Mutating a minibinder against a cyanobacterial transglutaminase-like protein

The target was a transglutaminase-like domain-containing protein from Cyanobacteriota.

Target sequence: MNEYLQASPVIDWKHPAVLERAQQIEFAQQSAVTASQSGQNVVSESGQTERLAKLCFEWVRDQIAHSVDAQMNPVTCCASDVLKHRTGYCFAKSHLLAALLRANNIPAGFCYQRLSLNDQGTPYCLHGFNAVYLEAFGWYRLDPRGNREGINAQFTPPQEQLAYATTLAGEVDFDGILAEPLPMVIKALENHQEWDQALQNLPDLAPDQGKLYGLSPALKS

Starting binder: MRLDLEELKKYEPRRLPSLFGRKRYIYRLPDGEVAVLIEGNGFHRIYYFTEEEAREFERIAEELR

Folding the sequences together gives this model.
């Protein structure tokens, strides 16, 4: 658990702006709890953690524009830059979500899928998202990518509702929850300033290569 | 070491410029850790930093004010 709470250069949750955002979200959660309890509904400590995780998720999902959807520069990577520019690829948005969760003492990690870029098989690329540790459910996966027509990611533990399903041959839903983003993902985000250049150079991880990083293909997908 | 707010305030703080209406203080602790206290209306959080992390926090906090 401790490794899923640590700050790092990319998950830089000790940055003053990131801490401030995390606390603004926590304060909003406390205001909602106070209003709810006036209706005779007492929220347990684990229920308050779930609500805070939901608010962090919804904030990132909704307030950080996906780089491709919004056609926004720069390409961001570390959590404080994602927050500053209010834009990022799926990977970068997952970095900010982990930072906000960890700043609120909620363990968070990184998950990946391998998806077809064109829904026709080759080429493939990674999609990045998160897992959060919830006392009542254990590790729960959530996807702050951003919603639009055909994409409806939600926070509904214990049932997952991610942005994408893995349905084609060659697509993989990787098992495993990393404490740090994949180095190849960090490199891809840091090597490009322009969103459309990054789009042409998205990282991929073949199904059998994931085990070098503690990722393995889910048997049913 | 984890301290509650009453115990933490027994040490001498350095106050940093406020950010978004939040007051921020740095406390150096005997075990070599640095506690960063952030206070707002009706809430507070205490974070534990290394000295290096605290210096970087201070530098950035001065820039953001």
């Amino acid at each position: 658990m401790n490794e899923y709470l640590q700050a790092s250069p990319v998950i830089d949750w000790k940055h003053p702006a990131v801490l401030e955002r995390a606390q603004q979200i926590e304060f909003a959660q406390q205001s909602a709890v106070t209003a709810s309890q006036s209706g005779q509904n007492v929220v347990s400590e684990s229920g308050q953690t779930e609500r805070l995780a939901k608010l962090c998720f919804e904030w990132v999902r909704d307030q950080i524009a996906h780089s491709v959807d919004a056609q926004m520069n720069p390409v961001t990577c570390c959590a404080s830059d994602v927050l500053k520019h209010r834009t990022g690829y799926c990977f970068a948005k997952s970095h900010l979500l982990a930072a906000l969760l960890r700043a609120n003492n909620i363990p968070a990690g990184f998950c990946y899928q391998r998806l077809s870029l064109n829904d026709q098989g080759t080429p493939y690329c990674l999609h990045g998202f998160n897992a959060v540790y919830l006392e009542a459910f254990g590790w729960y996966r959530l996807d702050p990518r951003g919603n639009r027509e055909g994409i409806n990611a939600q926070f509904t533990p214990p049932q997952e509702q991610l942005a994408y399903a893995t349905t084609l041959a060659g697509e993989v839903d990787f098992d495993g929850i990393l404490a740090e983003p994949l180095p190849m993902v960090i490199k891809a985000l840091e090597n490009h300033q322009e969103w459309d250049q990054a789009l042409q150079n998205l990282p991929d991880l073949a199904p059998d290569q994931g085990k070098l990083y503690g990722l393995s293909p889910a048997l049913k997908s | 070491m984890r301290l509650d707010l009453e115990e933490l305030k027994k040490y001498e703080p350095r106050r940093l410029p406020s950010l978004f209406g939040r007051k921020r203080y740095i406390y150096r602790l005997p075990d070599g850790e640095v506690a960063v206290l952030i206070e707002g209306n009706g809430f507070h959080r205490i974070y534990y930093f290394t000295e290096e992390e605290a210096r970087e926090f201070e530098r950035i906090a001065e820039e953001l004010r």

All structures and binding effects described here came from computation, and none was measured.

The first step made R45L, in the binder's third strand, and the variant was predicted to bind more weakly than the parent sequence. Arg45 had lain against target Gln23 and formed a salt bridge with target Glu26. Leucine is shorter and uncharged, so it could probably replace neither the reach nor the polarity of arginine, although no reliable pose emerged to confirm this. The mutation was dropped.

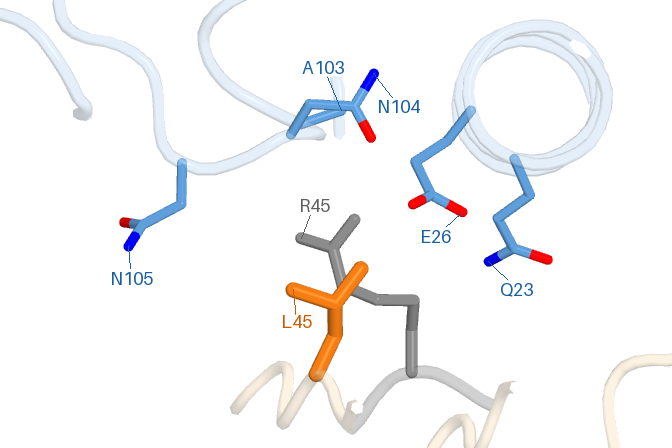
R45L near target Gln23, Glu26 and Ala103, with the old side chain gray, the new one orange and target residues blue. Each close-up shows one of several predicted models, with close polar atoms joined by dashes; some don't hold up in repeat predictions, and the text doesn't count them.

F57L, in the binder's second helix, weakened predicted binding and was set aside. Phe57 had rested on target Pro16 and Leu19, a nonpolar patch suited to a broad ring. The variant could not be placed with confidence, but leucine may have been too small to cover that patch.

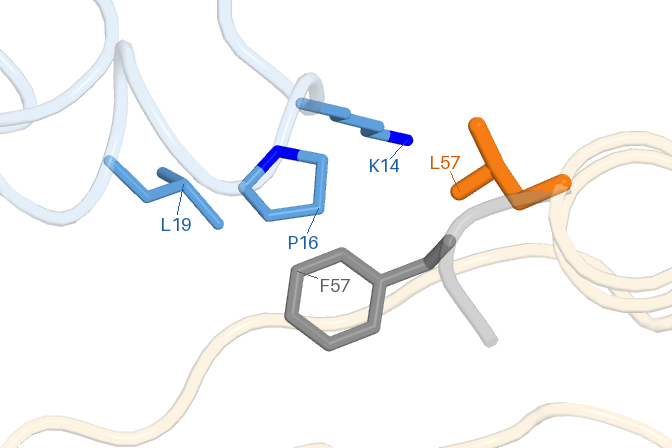
F57L, overlaid on the earlier pose, with target Lys14, Pro16 and Leu19.

R22P in a binder loop, together with Y47Q in the third strand, was likely a setback for binding. Arg22 had formed a salt bridge with target Glu20, while Tyr47 had touched target Trp13 and Leu19 and hydrogen-bonded to Gln23. Proline removed a charge and glutamine an aromatic surface. With no trustworthy pose, the loss could not be assigned to either, and both were discarded.

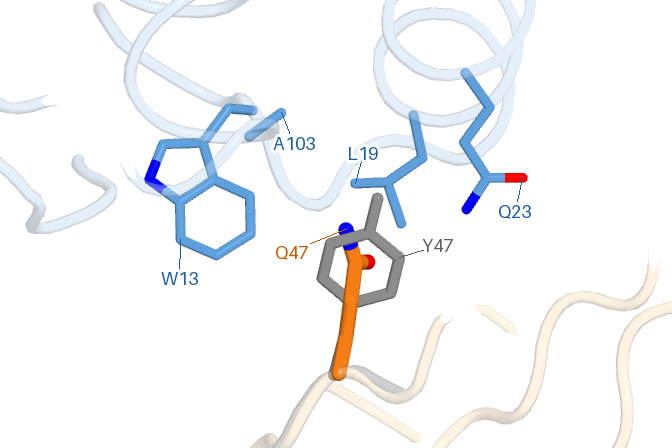
Y47Q, overlaid on the earlier pose, with target Trp13, Leu19, Gln23 and Ala103.

Carrying the loop mutation F20Y, the modelled complex appeared more stable than that of the parent sequence. Phe20 had touched only target Glu20, whereas Tyr20 also reached Gln24 and Phe27. Nearby, binder Arg22 switched its salt bridge from target Glu20 to Glu26. The hydroxyl may have made the ring a better match for this partly polar helix face, though it formed no hydrogen bond of its own to the target. F20Y entered the parent sequence.

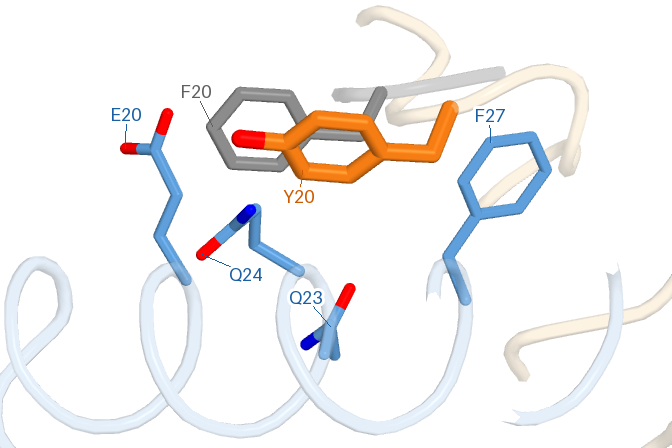
F20Y beside target Glu20, Gln23, Gln24 and Phe27, with the old binder overlaid on the new pose.

Once L64I was introduced near the end of the second helix, the binder was predicted to bind more weakly. Leu64 had only grazed target His15, Pro16 and Ala17. Ile64 settled on Ala17, while binder Tyr20 lost target Gln24 and several polar contacts rearranged. These changes did not clearly explain the result, though a beta-branched residue generally suits a helix less well. Leu64 stayed.

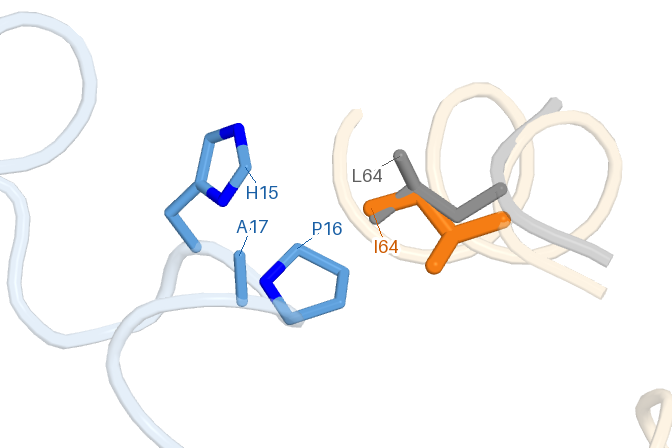
L64I beside target His15, Pro16 and Ala17.

Versus the parent sequence, the loop variant R22L was probably the stronger binder in the predictions. Arg22 had offered a salt bridge to target Glu26. In a shifted pose, Leu22 packed against target Glu20, Gln23, Gln24 and Phe27, and the backbone of binder residues 19 and 22 hydrogen-bonded to Glu20. A compact nonpolar side chain seemed to let the loop sit snugly on the helix, outweighing the lost charge pair. R22L was carried forward.

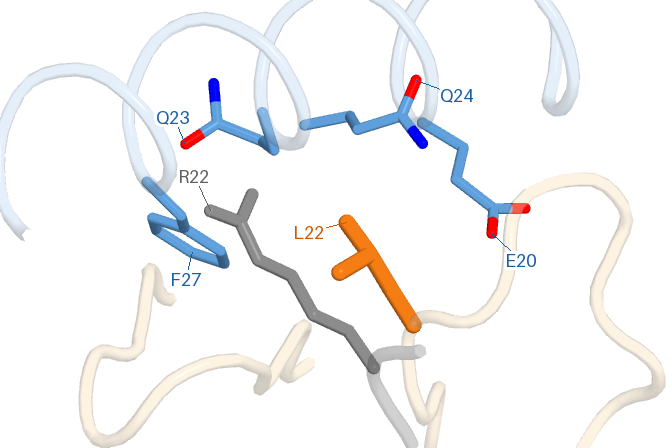
R22L with target Glu20, Gln23, Gln24 and Phe27, the old binder overlaid on the new pose.

The variant combining F43R in the third strand with F57L was predicted to be a far weaker binder than the parent sequence. Phe43 had touched target Phe27, Gln30 and Ser31. Arg43 kept the first two and hydrogen-bonded to Gln30. Leu57, however, held only target Pro16, giving up Lys14 and Leu19. Since F57L had already lost on its own, it was the likelier cause. The pair was not kept.

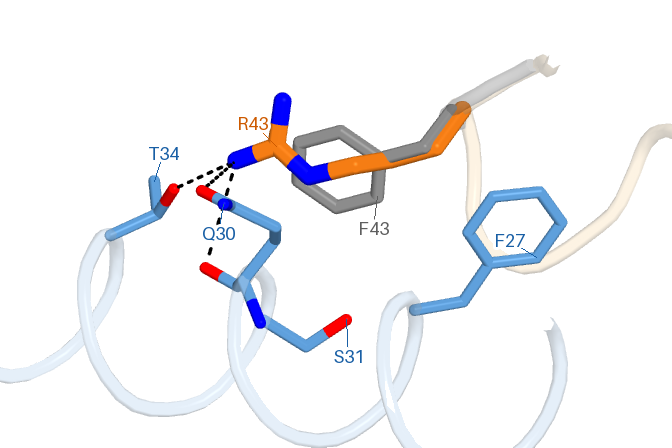
F43R with target Phe27, Gln30, Ser31 and Thr34.

R24M in the first strand, paired with F43R, greatly strengthened predicted binding. Arg24 had hydrogen-bonded to the backbone of target Pro16 and formed a salt bridge with Glu20, whereas Met24 scarcely reached either. Arg43 lay on target Phe27 and Gln30, as Phe43 had, but added hydrogen bonds to the Gln30 backbone and to Thr34. Binder Tyr20 also reached target Leu83. Arginine plausibly suited position 43 because its stem could pack while its tip bonded, and removing Arg24 may have eased crowding around target Glu20. Neither mutation was tested alone, so they shared the credit, and both joined the parent sequence.

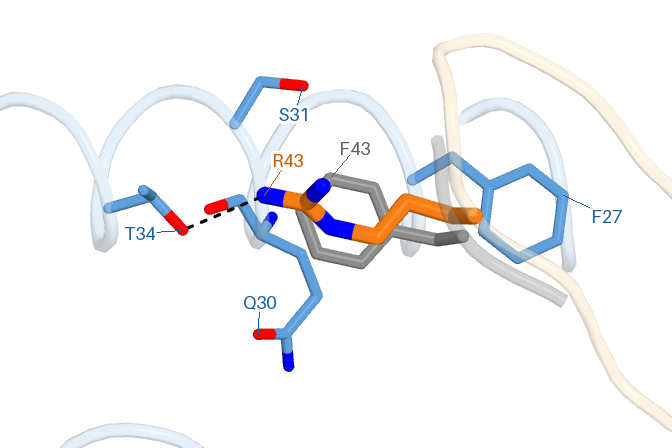
F43R, here in the variant carrying R24M, with target Phe27, Gln30, Ser31 and Thr34.

F57Q was likely a large setback for binding. Gln57 hydrogen-bonded to the backbone of target Lys14 and still touched Pro16, but it lost the contact Phe57 had made with target Leu19. Binder Ala61 also came away from target Pro16. As with leucine, the Pro16 and Leu19 patch was left less covered, and a hydrogen bond apparently could not compensate. Phe57 was retained.

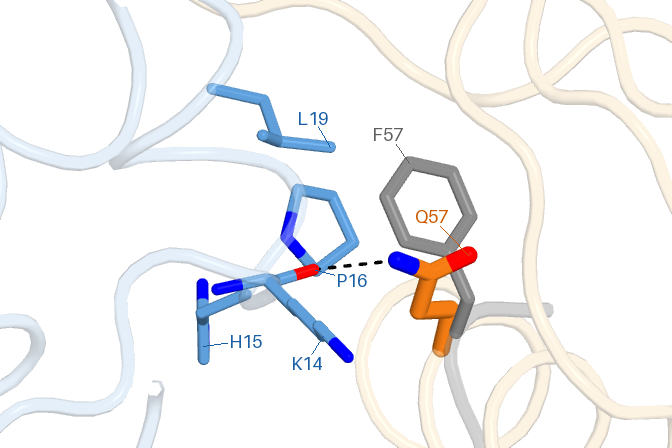
F57Q with target Lys14, His15, Pro16 and Leu19.

With Y20H and Y47M, the modelled complex appeared much less stable than that of the parent sequence. In the loop, His20 gained hydrogen bonds to target Arg21 and the Ala17 backbone, but lost Tyr20's contact with Leu83 and its backbone bond to Gln24. On the strand, Tyr47 had by now been touching target Trp13, Leu19 and Gln23 and hydrogen-bonding to Gln23 and the Ala103 backbone. Met47 kept only the Leu19 contact. Binder Arg45 took over those hydrogen bonds, so lost aromatic packing at either position may have mattered more. Both mutations were dropped.

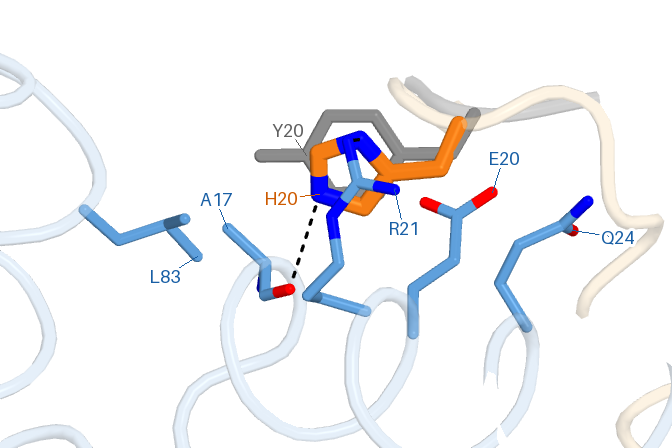
Y20H with target Ala17, Glu20, Arg21, Gln24 and Leu83.

After I60M in the second helix, the binder was predicted to be neither tighter nor weaker. Met60 lay on target His15 and Pro16 just as Ile60 had, suggesting that either nonpolar shape served there. The parent sequence kept isoleucine.

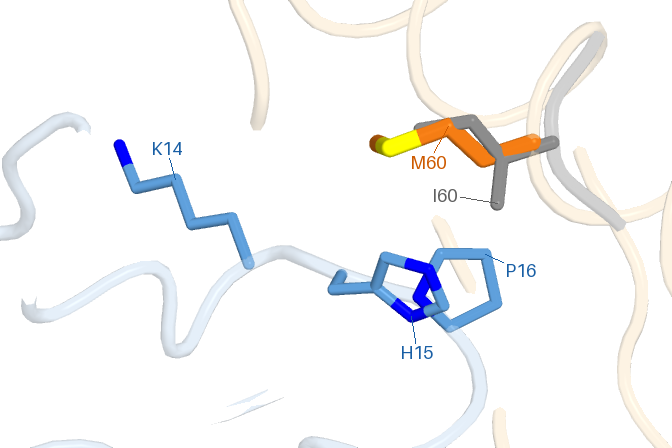
I60M with target Lys14, His15 and Pro16.

Against the parent sequence, the variant with Y20F and F57Y was expected to be the weaker binder. Phe20 kept the packing of Tyr20 but lost the backbone hydrogen bond to target Gln24. Tyr57 touched target Lys14, Pro16 and Leu19, as Phe57 had. The result agreed with the earlier preference for tyrosine at position 20, although a hydroxyl beside the nonpolar patch at 57 could also have carried a cost. Neither was adopted.

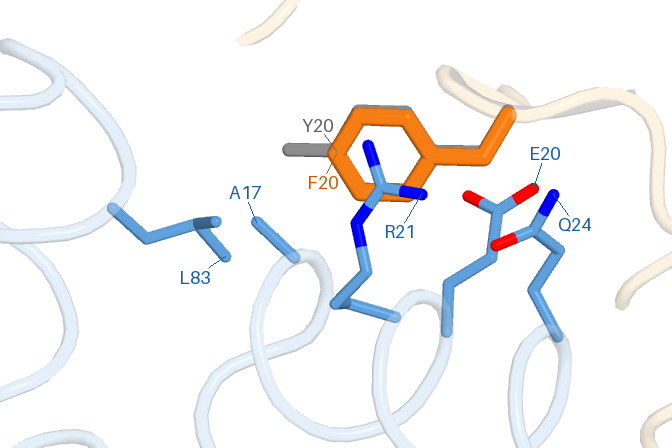
Y20F with target Ala17, Glu20, Arg21, Gln24 and Leu83.

The M24L variant was about level with the parent sequence in predicted binding. Leu24 packed against target Glu20, which Met24 had only brushed, while binder Tyr20 lost target Leu83. This first-strand position seemed to accept either uncharged side chain, and methionine stayed.

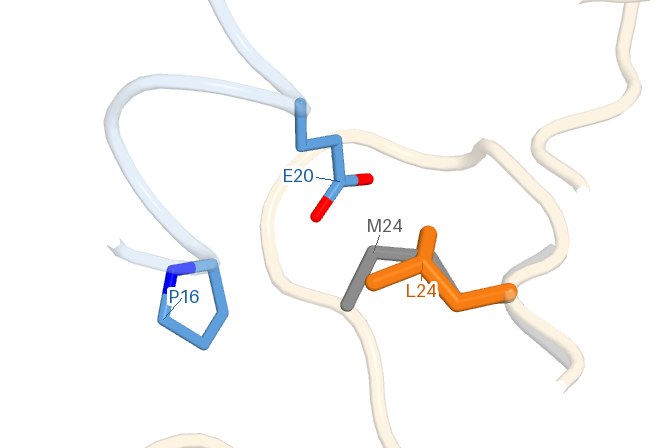
M24L with target Pro16 and Glu20.

Y20P weakened predicted binding and was rejected. Tyr20 had touched target Ala17, Glu20, Arg21 and Leu83, whereas Pro20 made no lasting contact. Binder Gly21 and Leu22 also lost their backbone hydrogen bonds to target Glu20. Proline has no amide hydrogen and restricts the backbone, so it probably disturbed the whole loop in addition to removing the aromatic ring.

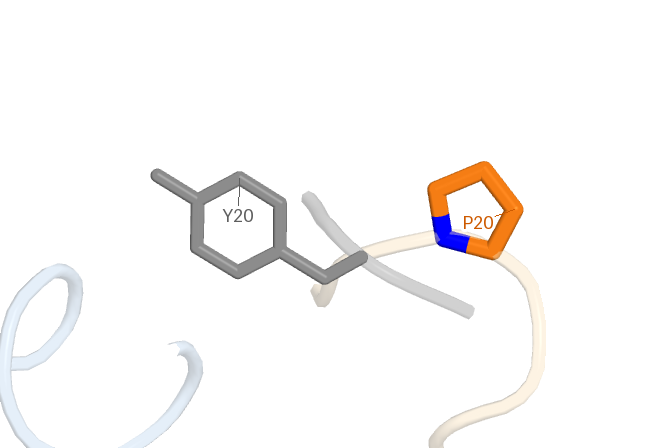
Y20P, with the old binder overlaid on the new pose and no target residue near enough to draw.

L19Y, in the same loop, was likely a wash for binding. Tyr19 kept the backbone hydrogen bond that Leu19 had made to target Glu20 and added contact with Ala17. Elsewhere, binder Tyr20 lost target Leu83 and binder Arg43 lost its bond to target Thr34. The gain and losses may have cancelled, and the parent sequence was unchanged.

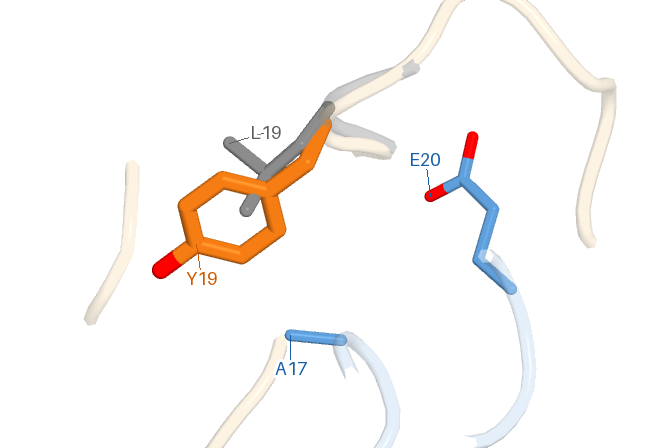
L19Y with target Ala17 and Glu20.

Carrying R45D and F57M, the modelled complex appeared far less stable than that of the parent sequence, and no dependable pose was found. Arg45 had been lying on target Gln23 and Phe27, by now without its salt bridge. Aspartate probably lacked the length for this and brought negative charge near target Glu26. Methionine removed the ring that had covered target Lys14, Pro16 and Leu19. Either could have caused the loss, and both were discarded.

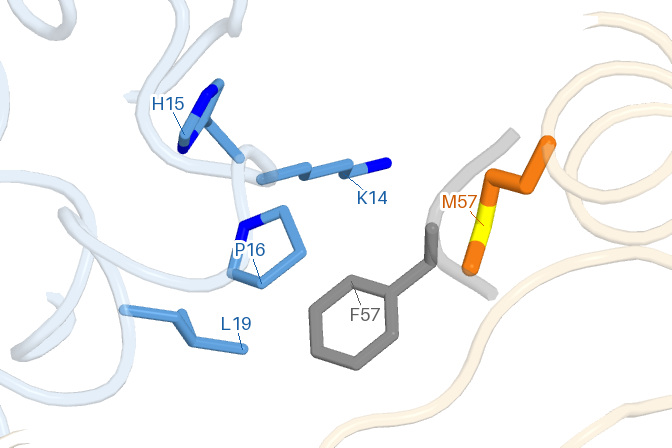
F57M, overlaid on the earlier pose, with target Lys14, His15, Pro16 and Leu19.

Once S18Q and R43V were introduced, the binder became much weaker in the predictions. Gln18 in the loop, like Ser18, hardly touched target Glu20. Val43 kept target Phe27 but lost Arg43's packing on Gln30 and its hydrogen bonds to the Gln30 backbone and Thr34. The short, nonpolar valine was therefore the likelier cause, although it was not tested alone. The pair was dropped.

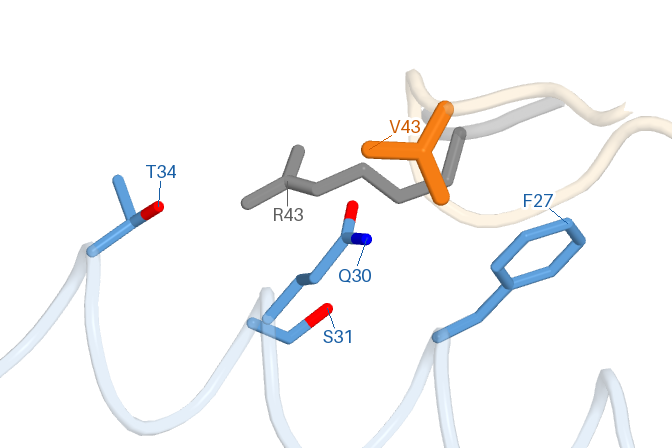
R43V with target Phe27, Gln30, Ser31 and Thr34.

Compared with the parent sequence, the variant with L22K in the loop and I38Y in the second strand was predicted to be the weaker binder. Lys22 kept only target Phe27 among Leu22's partners. Ile38 had packed on target Leu19 and Gln23. Tyr38 left Leu19, reached Phe27 and hydrogen-bonded to Glu20, while the backbone of binder Tyr20 lost its bonds to target Glu20 and Gln24. The larger ring may have competed with the loop for Glu20, or lysine may have seated the loop poorly, as arginine seemed to. Neither was kept.

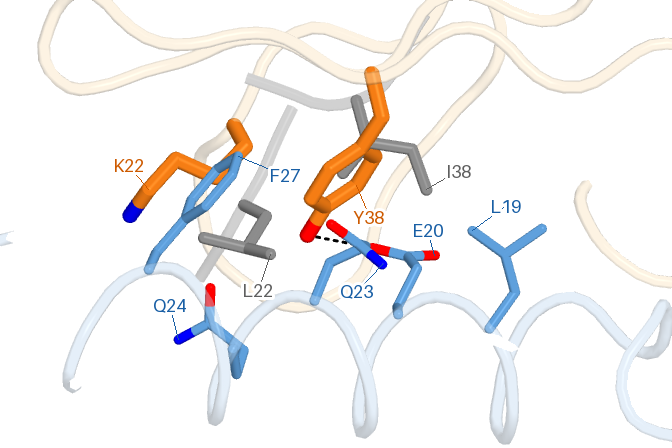
I38Y and L22K with target Leu19, Glu20, Gln23, Gln24 and Phe27.

The best design carried F20Y, R22L, R24M and F43R. It was predicted to bind far better than the starting binder, with a confidently modelled interface.

Final binder: MRLDLEELKKYEPRRLPSLYGLKMYIYRLPDGEVAVLIEGNGRHRIYYFTEEEAREFERIAEELR

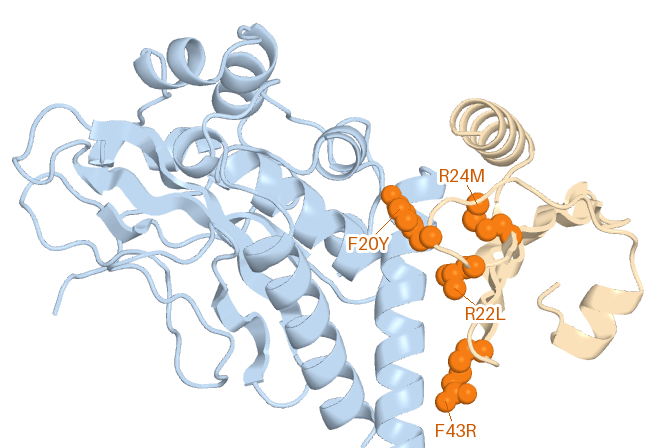
The final complex, with the target pale blue, the binder pale orange and side chains that differ from the start as orange spheres.

For this target, the predictions favored a binder lying along the helix from Pro16 to Thr34 and the loop just before it. Binder residues 19 to 22 gripped target Glu20 through their backbone, with tyrosine preferred at 20 and leucine at 22. Binder Phe57 covered target Pro16 and Leu19, and every variant replacing it fared worse. Isoleucine or methionine served beside it at 60, while binder Phe49 and Glu53, never varied, met target Lys14.

On the binder's strands, the predictions favored arginine at 43 to reach target Gln30 and Thr34, together with methionine or leucine at 24. They also favored keeping the long Arg45, the compact Ile38 and the hydrogen-bonding ring of Tyr47 around target Gln23, though support for positions 24, 38, 43 and 47 rested largely on paired mutations. They argued against proline in the contact loop, positive charge at 22, short side chains at 43 or 45, and trading broad packing for an extra hydrogen bond.